Researcher: The target is an AAA family ATPase from a Pseudomonadota bacterium.

Target sequence: MIRLPIGHSDSRSIIDEKFTFFDKTLFIKKVINERAKVILITRPRRFGKTLNLTMLEYFFAEKVYSIPTKGLFDGLKISRETLYEEYQGQFPVIFVSFKDVKAESFEKAYEQISSLFIHLYAEFSYLEKSDSLSETQKAFFCRILIREGDKSDLIKALQVLIECLFAHHKRKPIVLIDEYDTPIHFGSHKGVL

Starting minibinder: MSFFEGVEEYYDEKKGSLILVYKLGNSYLIISIDKEGVRVYIPENEEEAEETVEEIKEEIRRQ

Co-folded model of the target and the binder:
């Protein structure tokens, strides 16, 4: 998966190749039906199945790396569902991938999270000029982008981004969390199984 | 109760730890930052989120 504007045709080609041969796009329908007003999606380990967050990103987002997603799912099973027109390409999508962080101090770990939010905000830099945002929201956005946010700003960064995207797009953003390459403990374990 | 219900923080300056609990619609996201790195948890409900926070605090206390 490529998160930078490098290999845009390669990213689209990966989707076409992967899902044309083994069409599993009806999983998108299951996600929509089970998570009404879907906000947060992650890969649950319990199911043993690979959840392809790239597929979900390309399905819900209007553009990925500034390239339209319209048509990408043509001929696949999901394109025949009645929900398709309502959901495909209709959402702002926040895609966050955590890295394996072996920090030797709190300050270094904190800096890595700060950098993650700065890069995330940069993907939505058009919000700085949005008529839908207050001057306070624009100032907040700017502080994050120039690495001038304090701890209070960092704590609120994800919430403020979600609010700004909702204000601008009039559509609740979908948040995709990819832990595939990160040694992350999932707090859903209860010791019952 | 709103889509964006906010964030709770648990900060311990002496231990060097920060726990962020986000409620995002019906979902929870917990980001724990301490001297050993960053850990992410996705509890299924509020009860699991509260249990997870307490488990994280206990683990940090043992560091």
């Amino acid at each position: 998966m490529i998160r930078l504007p490098i290999g845009h045709s390669d990213s689209r080609s990966i989707i076409d190749e992967k899902f044309t041969f083994f069409d599993k796009t009806l999983f998108i329908k299951k996600v929509i039906n089970e998570r009404a007003k879907v906000i947060l999606i992650t890969r649950p380990r319990r199911f043993g199945k690979t959840l392809n967050l790239t597929m979900l990103e390309y399905f819900f987002a209007e553009k990925v790396y500034s390239i339209p997603t319209k048509g990408l799912f043509d001929g696949l099973k999901i394109s025949r569902e009645t929900l398709y027109e309502e959901y495909q390409g209709q959402f702002p999508v926040i895609f966050v991938s955590f890295k394996d962080v072996k920090a030797e101090s709190f300050e270094k770990a904190y800096e890595q999270i700060s950098s993650l939010f700065i890069h995330l905000y940069a993907e939505f830099s058009y919000l700085e000029k949005s008529d839908s945002l207050s001057e306070t929201q624009k100032a907040f956005f700017c502080r994050i982008l120039i690495r001038e946010g304090d701890k209070s700003d960092l704590i609120k960064a994800l919430q403020v981004l979600i609010e700004c995207l909702f204000a601008h797009h009039k559509r609740k953003p979908i948040v995709l969390i990819d832990e595939y390459d990160t040694p992350i403990h999932f707090g859903s374990h209860k010791g019952v199984l | 109760m709103s889509f964006f219900e906010g964030v709770e923080e648990y900060y311990d300056e002496k231990k060097g730890s920060l726990i962020l609990v986000y409620k995002l619609g019906n979902s929870y996201l917990i980001i724990s930052i301490d001297k050993e790195g960053v850990r992410v948890y996705i509890p299924e409900n509020e009860e699991e989120a509260e249990e997870t926070v307490e488990e994280i605090k206990e683990e940090i206390r043992r560091q």

Modeller: All structures and outcomes here are computed, and none has been checked by experiment.

Researcher: What happens with F3W, D34I and K35W in the binder?

Modeller: The modelled interface deteriorates sharply. Binder F3 lies against target I162 and K172, while D34 and K35 skim the target around F106. The variant cannot be placed reliably; added bulk may be responsible.

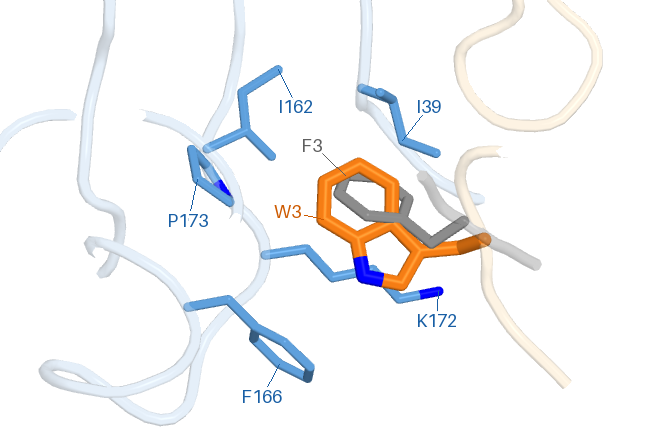
F3W near target I162, F166 and K172, with the old side chain gray, the new one orange and target residues blue. Only one of the repeated predictions is pictured each time, with dashes for its possible hydrogen bonds; the text goes by what most predictions agree on, which may be fewer bonds.

Researcher: And F4L, Y11F and L20E?

Modeller: Predicted affinity decreases steeply, with no dependable pose. Originally, binder F4 meets target I162, Y11 meets K151 and L20 meets I155. Putting glutamate against that hydrophobic isoleucine is a plausible cost.

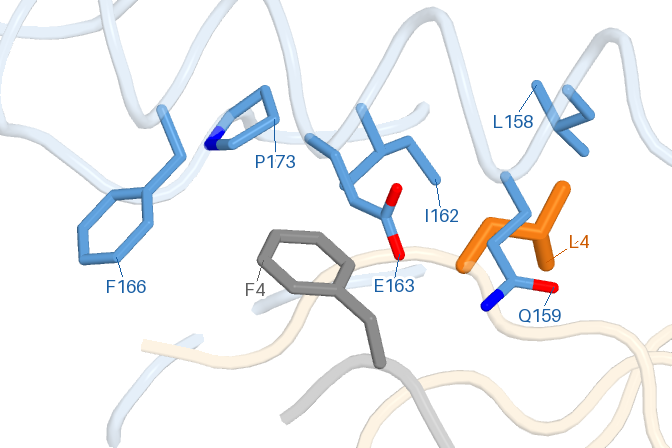
F4L, overlaid on the earlier pose, near target Q159 and I162.

Researcher: What about G25F, E36W and I42W?

Modeller: They are computed to be very unfavorable. The binder's loop residue I42 nestles against target T42 and I177, where tryptophan may not fit. The other two positions contribute little contact, and the new placement is uncertain.

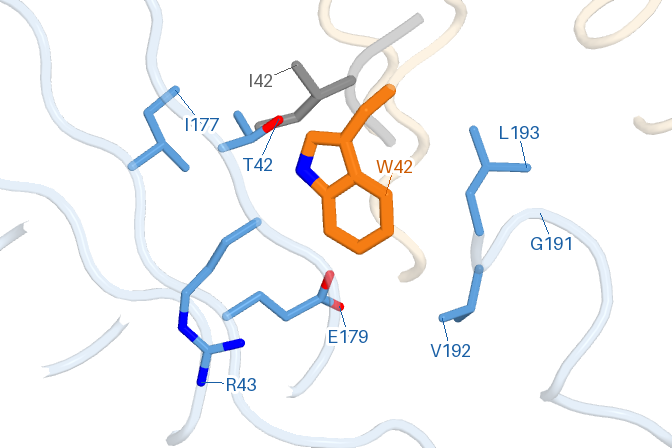
I42W near target T42 and I177.

Researcher: How do G6F, Y22R and D34S fare?

Modeller: They come out far behind in the prediction, without a settled pose. Binder Y22, on the second strand, covers target L158 and hydrogen-bonds to the I155 backbone. Arginine probably suits that nonpolar surface poorly.

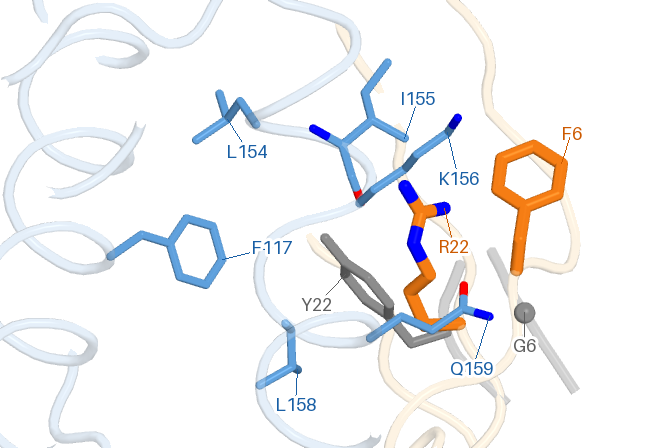
Y22R and G6F, overlaid on the earlier pose, near target I155, L158 and Q159.

Researcher: Suppose we take S17T, Y22D and E36A.

Modeller: That is predicted to be strongly deleterious, and no trustworthy complex emerges. Binder S17 and E36 only graze the target, so suspicion falls on replacing the Y22 ring with a short, charged side chain.

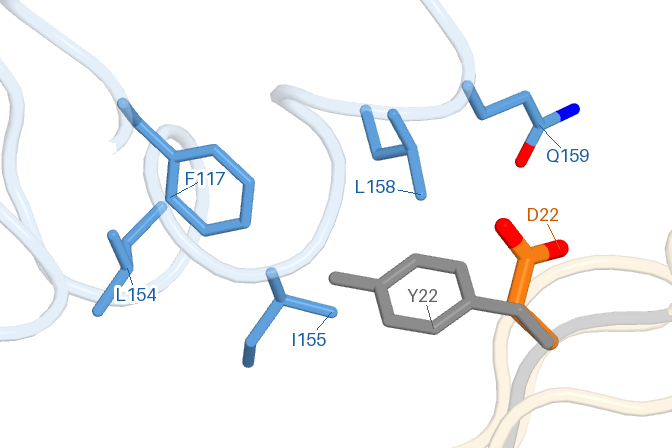
Y22D, overlaid on the earlier pose, near target I155 and L158.

Researcher: Y11F, S17R and V40T?

Modeller: The modelled interface deteriorates badly, leaving the pose unresolved. Binder V40, on the fourth strand, rests on target F98, where threonine would introduce a polar hydroxyl. Y11F also appears in an earlier setback, so it could share the blame.

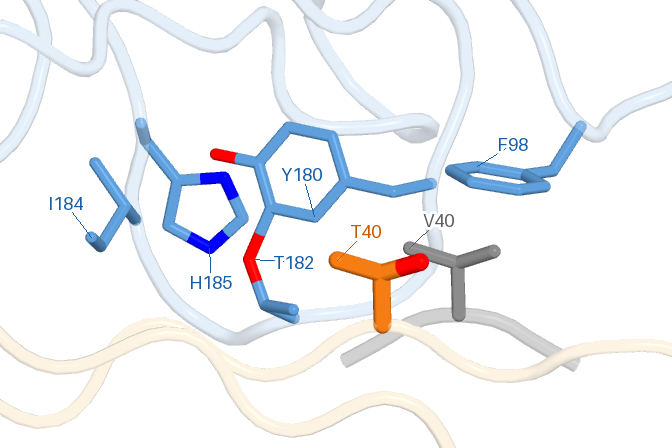
V40T near target F98 and Y180.

Researcher: What do L29W, E36Y and R39L do?

Modeller: Predicted affinity decreases greatly, and the binder has no reliable position. Its L29 lightly touches target L40, L158 and I177, so tryptophan might crowd that space. The old contacts at all three positions are too faint to settle the cause.

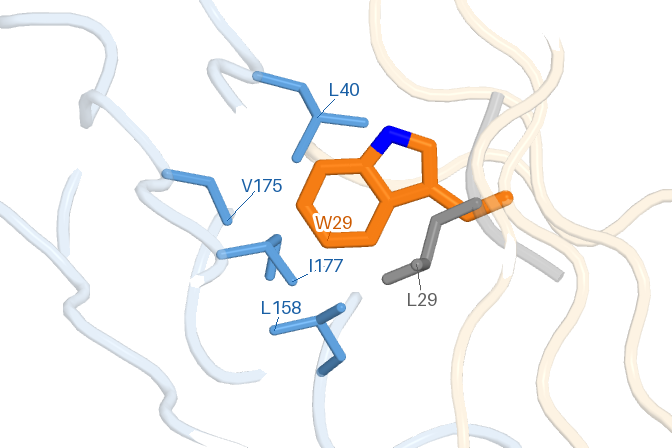
L29W, overlaid on the earlier pose, near target L40, L158 and I177.

Researcher: And Y22K with E44D and E48D?

Modeller: This variant comes out far behind in the prediction, with no credible pose. Both binder glutamates are peripheral. Every charged replacement of Y22 accompanies a large loss, suggesting that its ring matters, although none is tested alone.

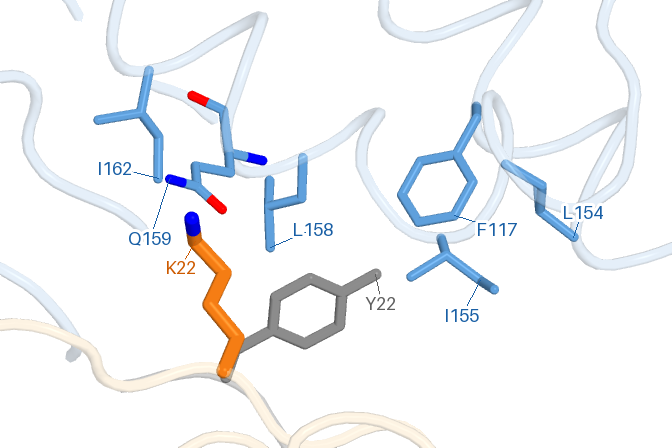
Y22K, overlaid on the earlier pose, near target I155 and L158.

Researcher: How about F4L, I42L and T52H?

Modeller: The combination is computed to be highly unfavorable, and its placement is doubtful. Binder T52 has no lasting target contact. Leucine may cover target I162 less well than F4 does, or fit target T42 and I177 less well than I42.

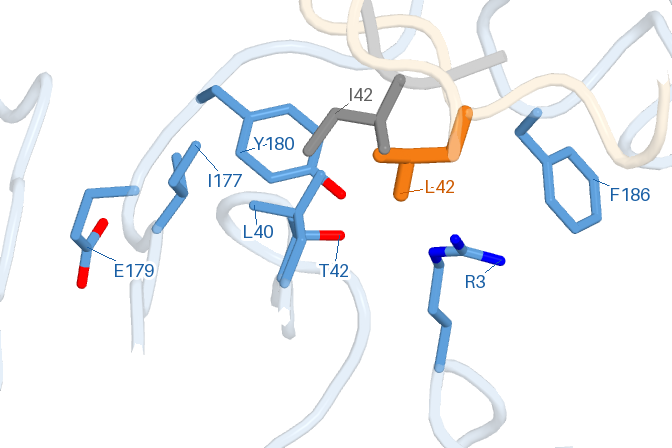
I42L near target T42 and I177.

Researcher: What comes of G16K, S27R and Y41F?

Modeller: The modelled interface improves, and this becomes the working design. Binder K16 now leans on target F106 and forms a salt bridge with E107, while R27 keeps the contact with target L40. Binder Y41 had no stable partner, but F41 lies along the target's D181 to I184 loop, perhaps settling more easily without a hydroxyl. The pose also shifts, moving the hydrogen bond from binder Y22 to the target's L154 backbone, so credit is hard to divide.

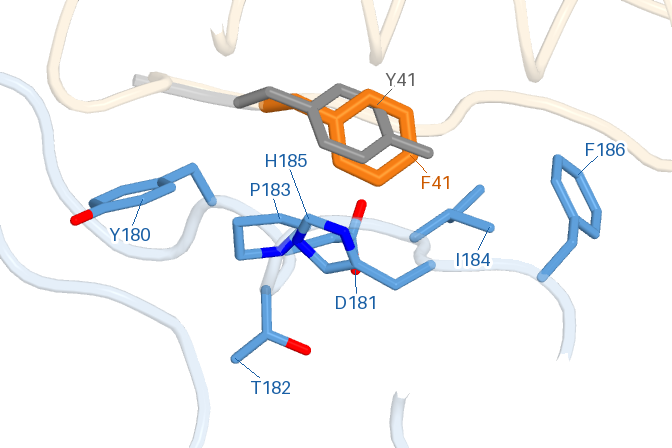
Y41F near target D181, T182, P183 and I184.

Researcher: From there, what about L18R, R39N and E55L?

Modeller: Predicted affinity decreases sharply, and the pose becomes unreliable. Binder L18 sits among target F106, Y110 and K151, so arginine would bring positive charge beside a lysine. Binder E55's contact with target F186 could also be disturbed.

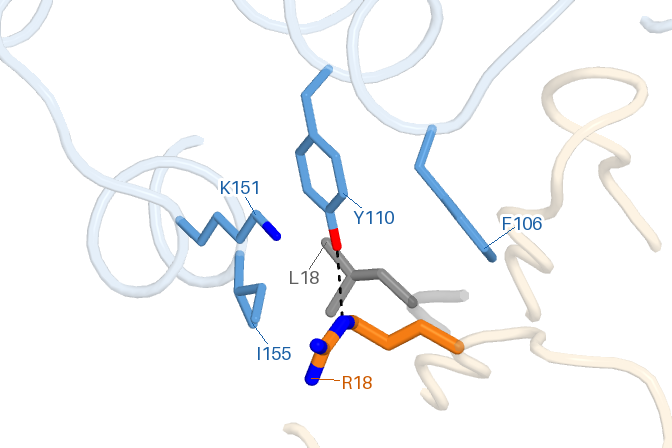
L18R near target F106, Y110 and K151.

Researcher: And E8A, R27S and F41Y?

Modeller: They are predicted to be deleterious. Binder position 8 stays clear of the target, S27 loses target L40, and Y41 keeps D181 and P183 but loses T182 and I184. This supports keeping R27 and F41, without separating their contributions.

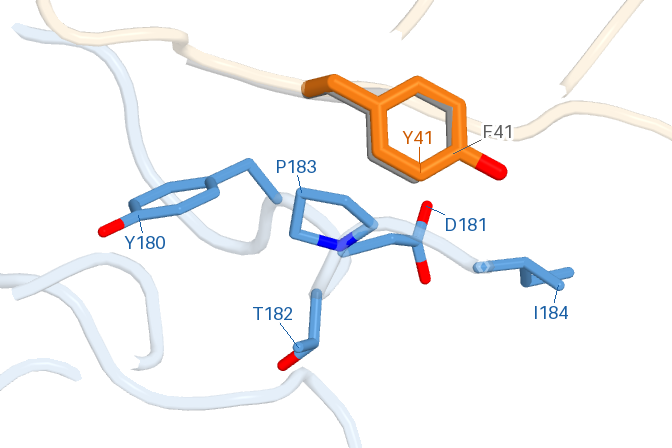
F41Y near target D181 through I184.

Researcher: What follows from K16G, K35P and V38L?

Modeller: The modelled interface deteriorates severely, with no convincing pose. Glycine removes the salt bridge to target E107, though the starting design manages without it. Binder V38 tucks among target V101, A109 and I113, where leucine may be too large.

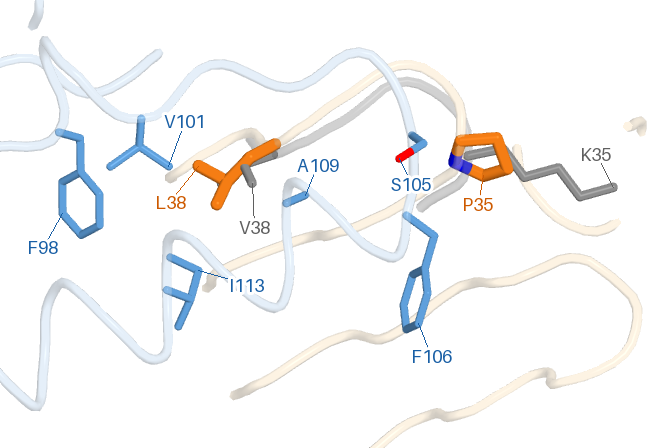
V38L and K35P near target V101, S105, A109 and I113.

Researcher: Then V7H, I31V and K35P?

Modeller: These are predicted to be neutral, so the working design stands. Binder H7 retains target I155 and adds a hydrogen bond to Q159, V31 still reaches F98 and I113, and P35 gains a backbone hydrogen bond with S105. The extra bonds bring no net advantage, but proline appears tolerable, which casts more suspicion on V38L in the previous variant.

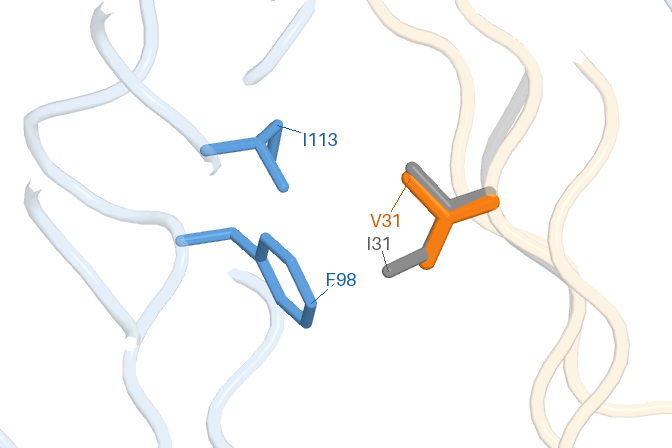
I31V near target F98 and I113.

Researcher: How do L18R, K35V and I42V compare?

Modeller: They come out far behind in the prediction. Binder R18 keeps target F106 but loses Y110 and sits near the like-charged K151. The shorter V42 loses target T42, I177 and Y180, while V35 remains marginal. Repulsion and lost hydrophobic contact probably both contribute.

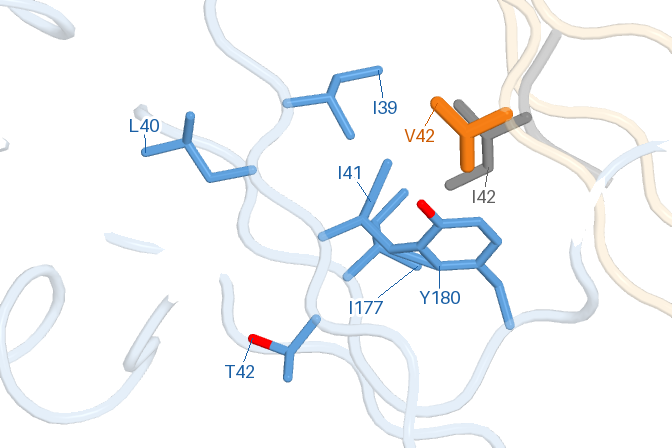
I42V near target T42, I177 and Y180.

Researcher: What about S17E, I33L and I42M?

Modeller: Predicted affinity is essentially unchanged, and none is kept. Binder L33 preserves contact with target F106, A109, Y110 and I113, and M42 with T42, I177 and Y180. Binder E17 still just brushes the target. Both hydrophobic sites seem to allow some reshaping.

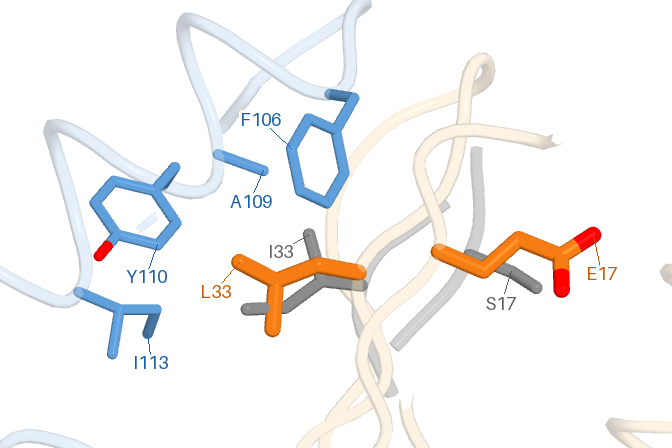
I33L and S17E near target F106, A109, Y110 and I113.

Researcher: And I33M, D34T and K35R?

Modeller: This is computed to be favorable and becomes the working design. Binder M33 meets the same target residues as isoleucine, T34 keeps the backbone hydrogen bond with F106, and R35 stays peripheral. Elsewhere, binder V38 gains target K102 while L24 loses L158. Flexible methionine may fit more snugly, but the contacts do not clearly explain the gain.

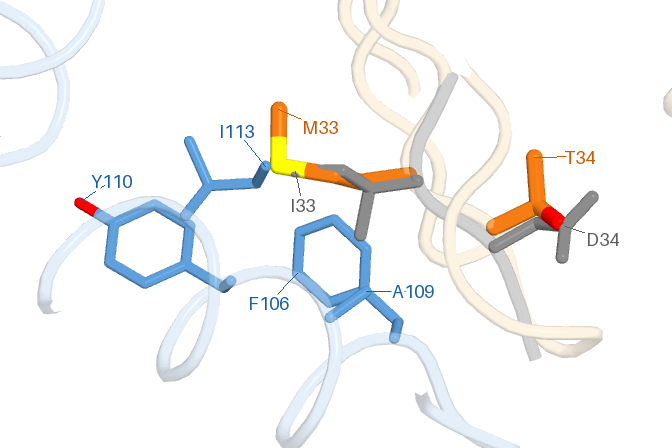
I33M and D34T near target F106, A109, Y110 and I113.

Researcher: Which design is best overall?

Modeller: The one carrying G16K, S27R, I33M, D34T, K35R and Y41F. It comes out far ahead of the start in the prediction, with a confidently modelled interface.

Final sequence: MSFFEGVEEYYDEKKKSLILVYKLGNRYLIISMTREGVRVFIPENEEEAEETVEEIKEEIRRQ

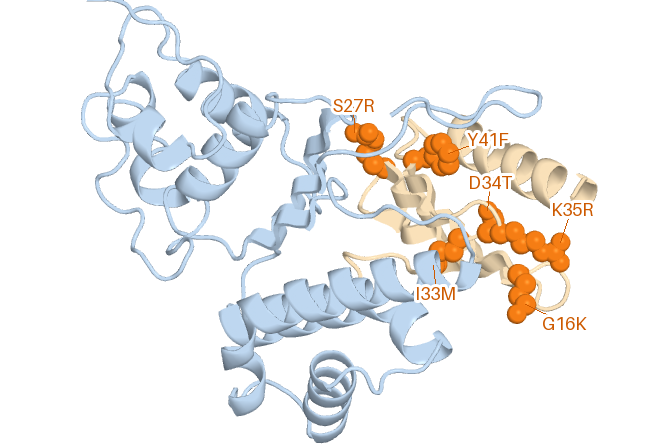
The final complex, with the target pale blue, the binder pale orange and side chains changed from the start as orange spheres.

Researcher: What does this target want from a binder?

Modeller: The predictions favor broad hydrophobic coverage, mostly from the binder's strands. Binder F3, F4, L20 and Y22 cover the target helix bearing I155, L158 and I162, with Y22 also hydrogen-bonding to its backbone. Medium-sized nonpolar residues at binder positions 18, 31, 33, 38 and 40 suit the surface around target F98, F106, Y110 and I113. Binder position 42 suits isoleucine or methionine against target I177 and Y180.

The favored design also sets binder F41 along target D181 to I184, R27 against target L40, and K16 beside target E107. Since the mutations come in groups, the cautions are inferences: avoid charge at binder positions 18, 20 and 22, polarity at 40, extra bulk at 29 and 38, and either tryptophan or valine at 42.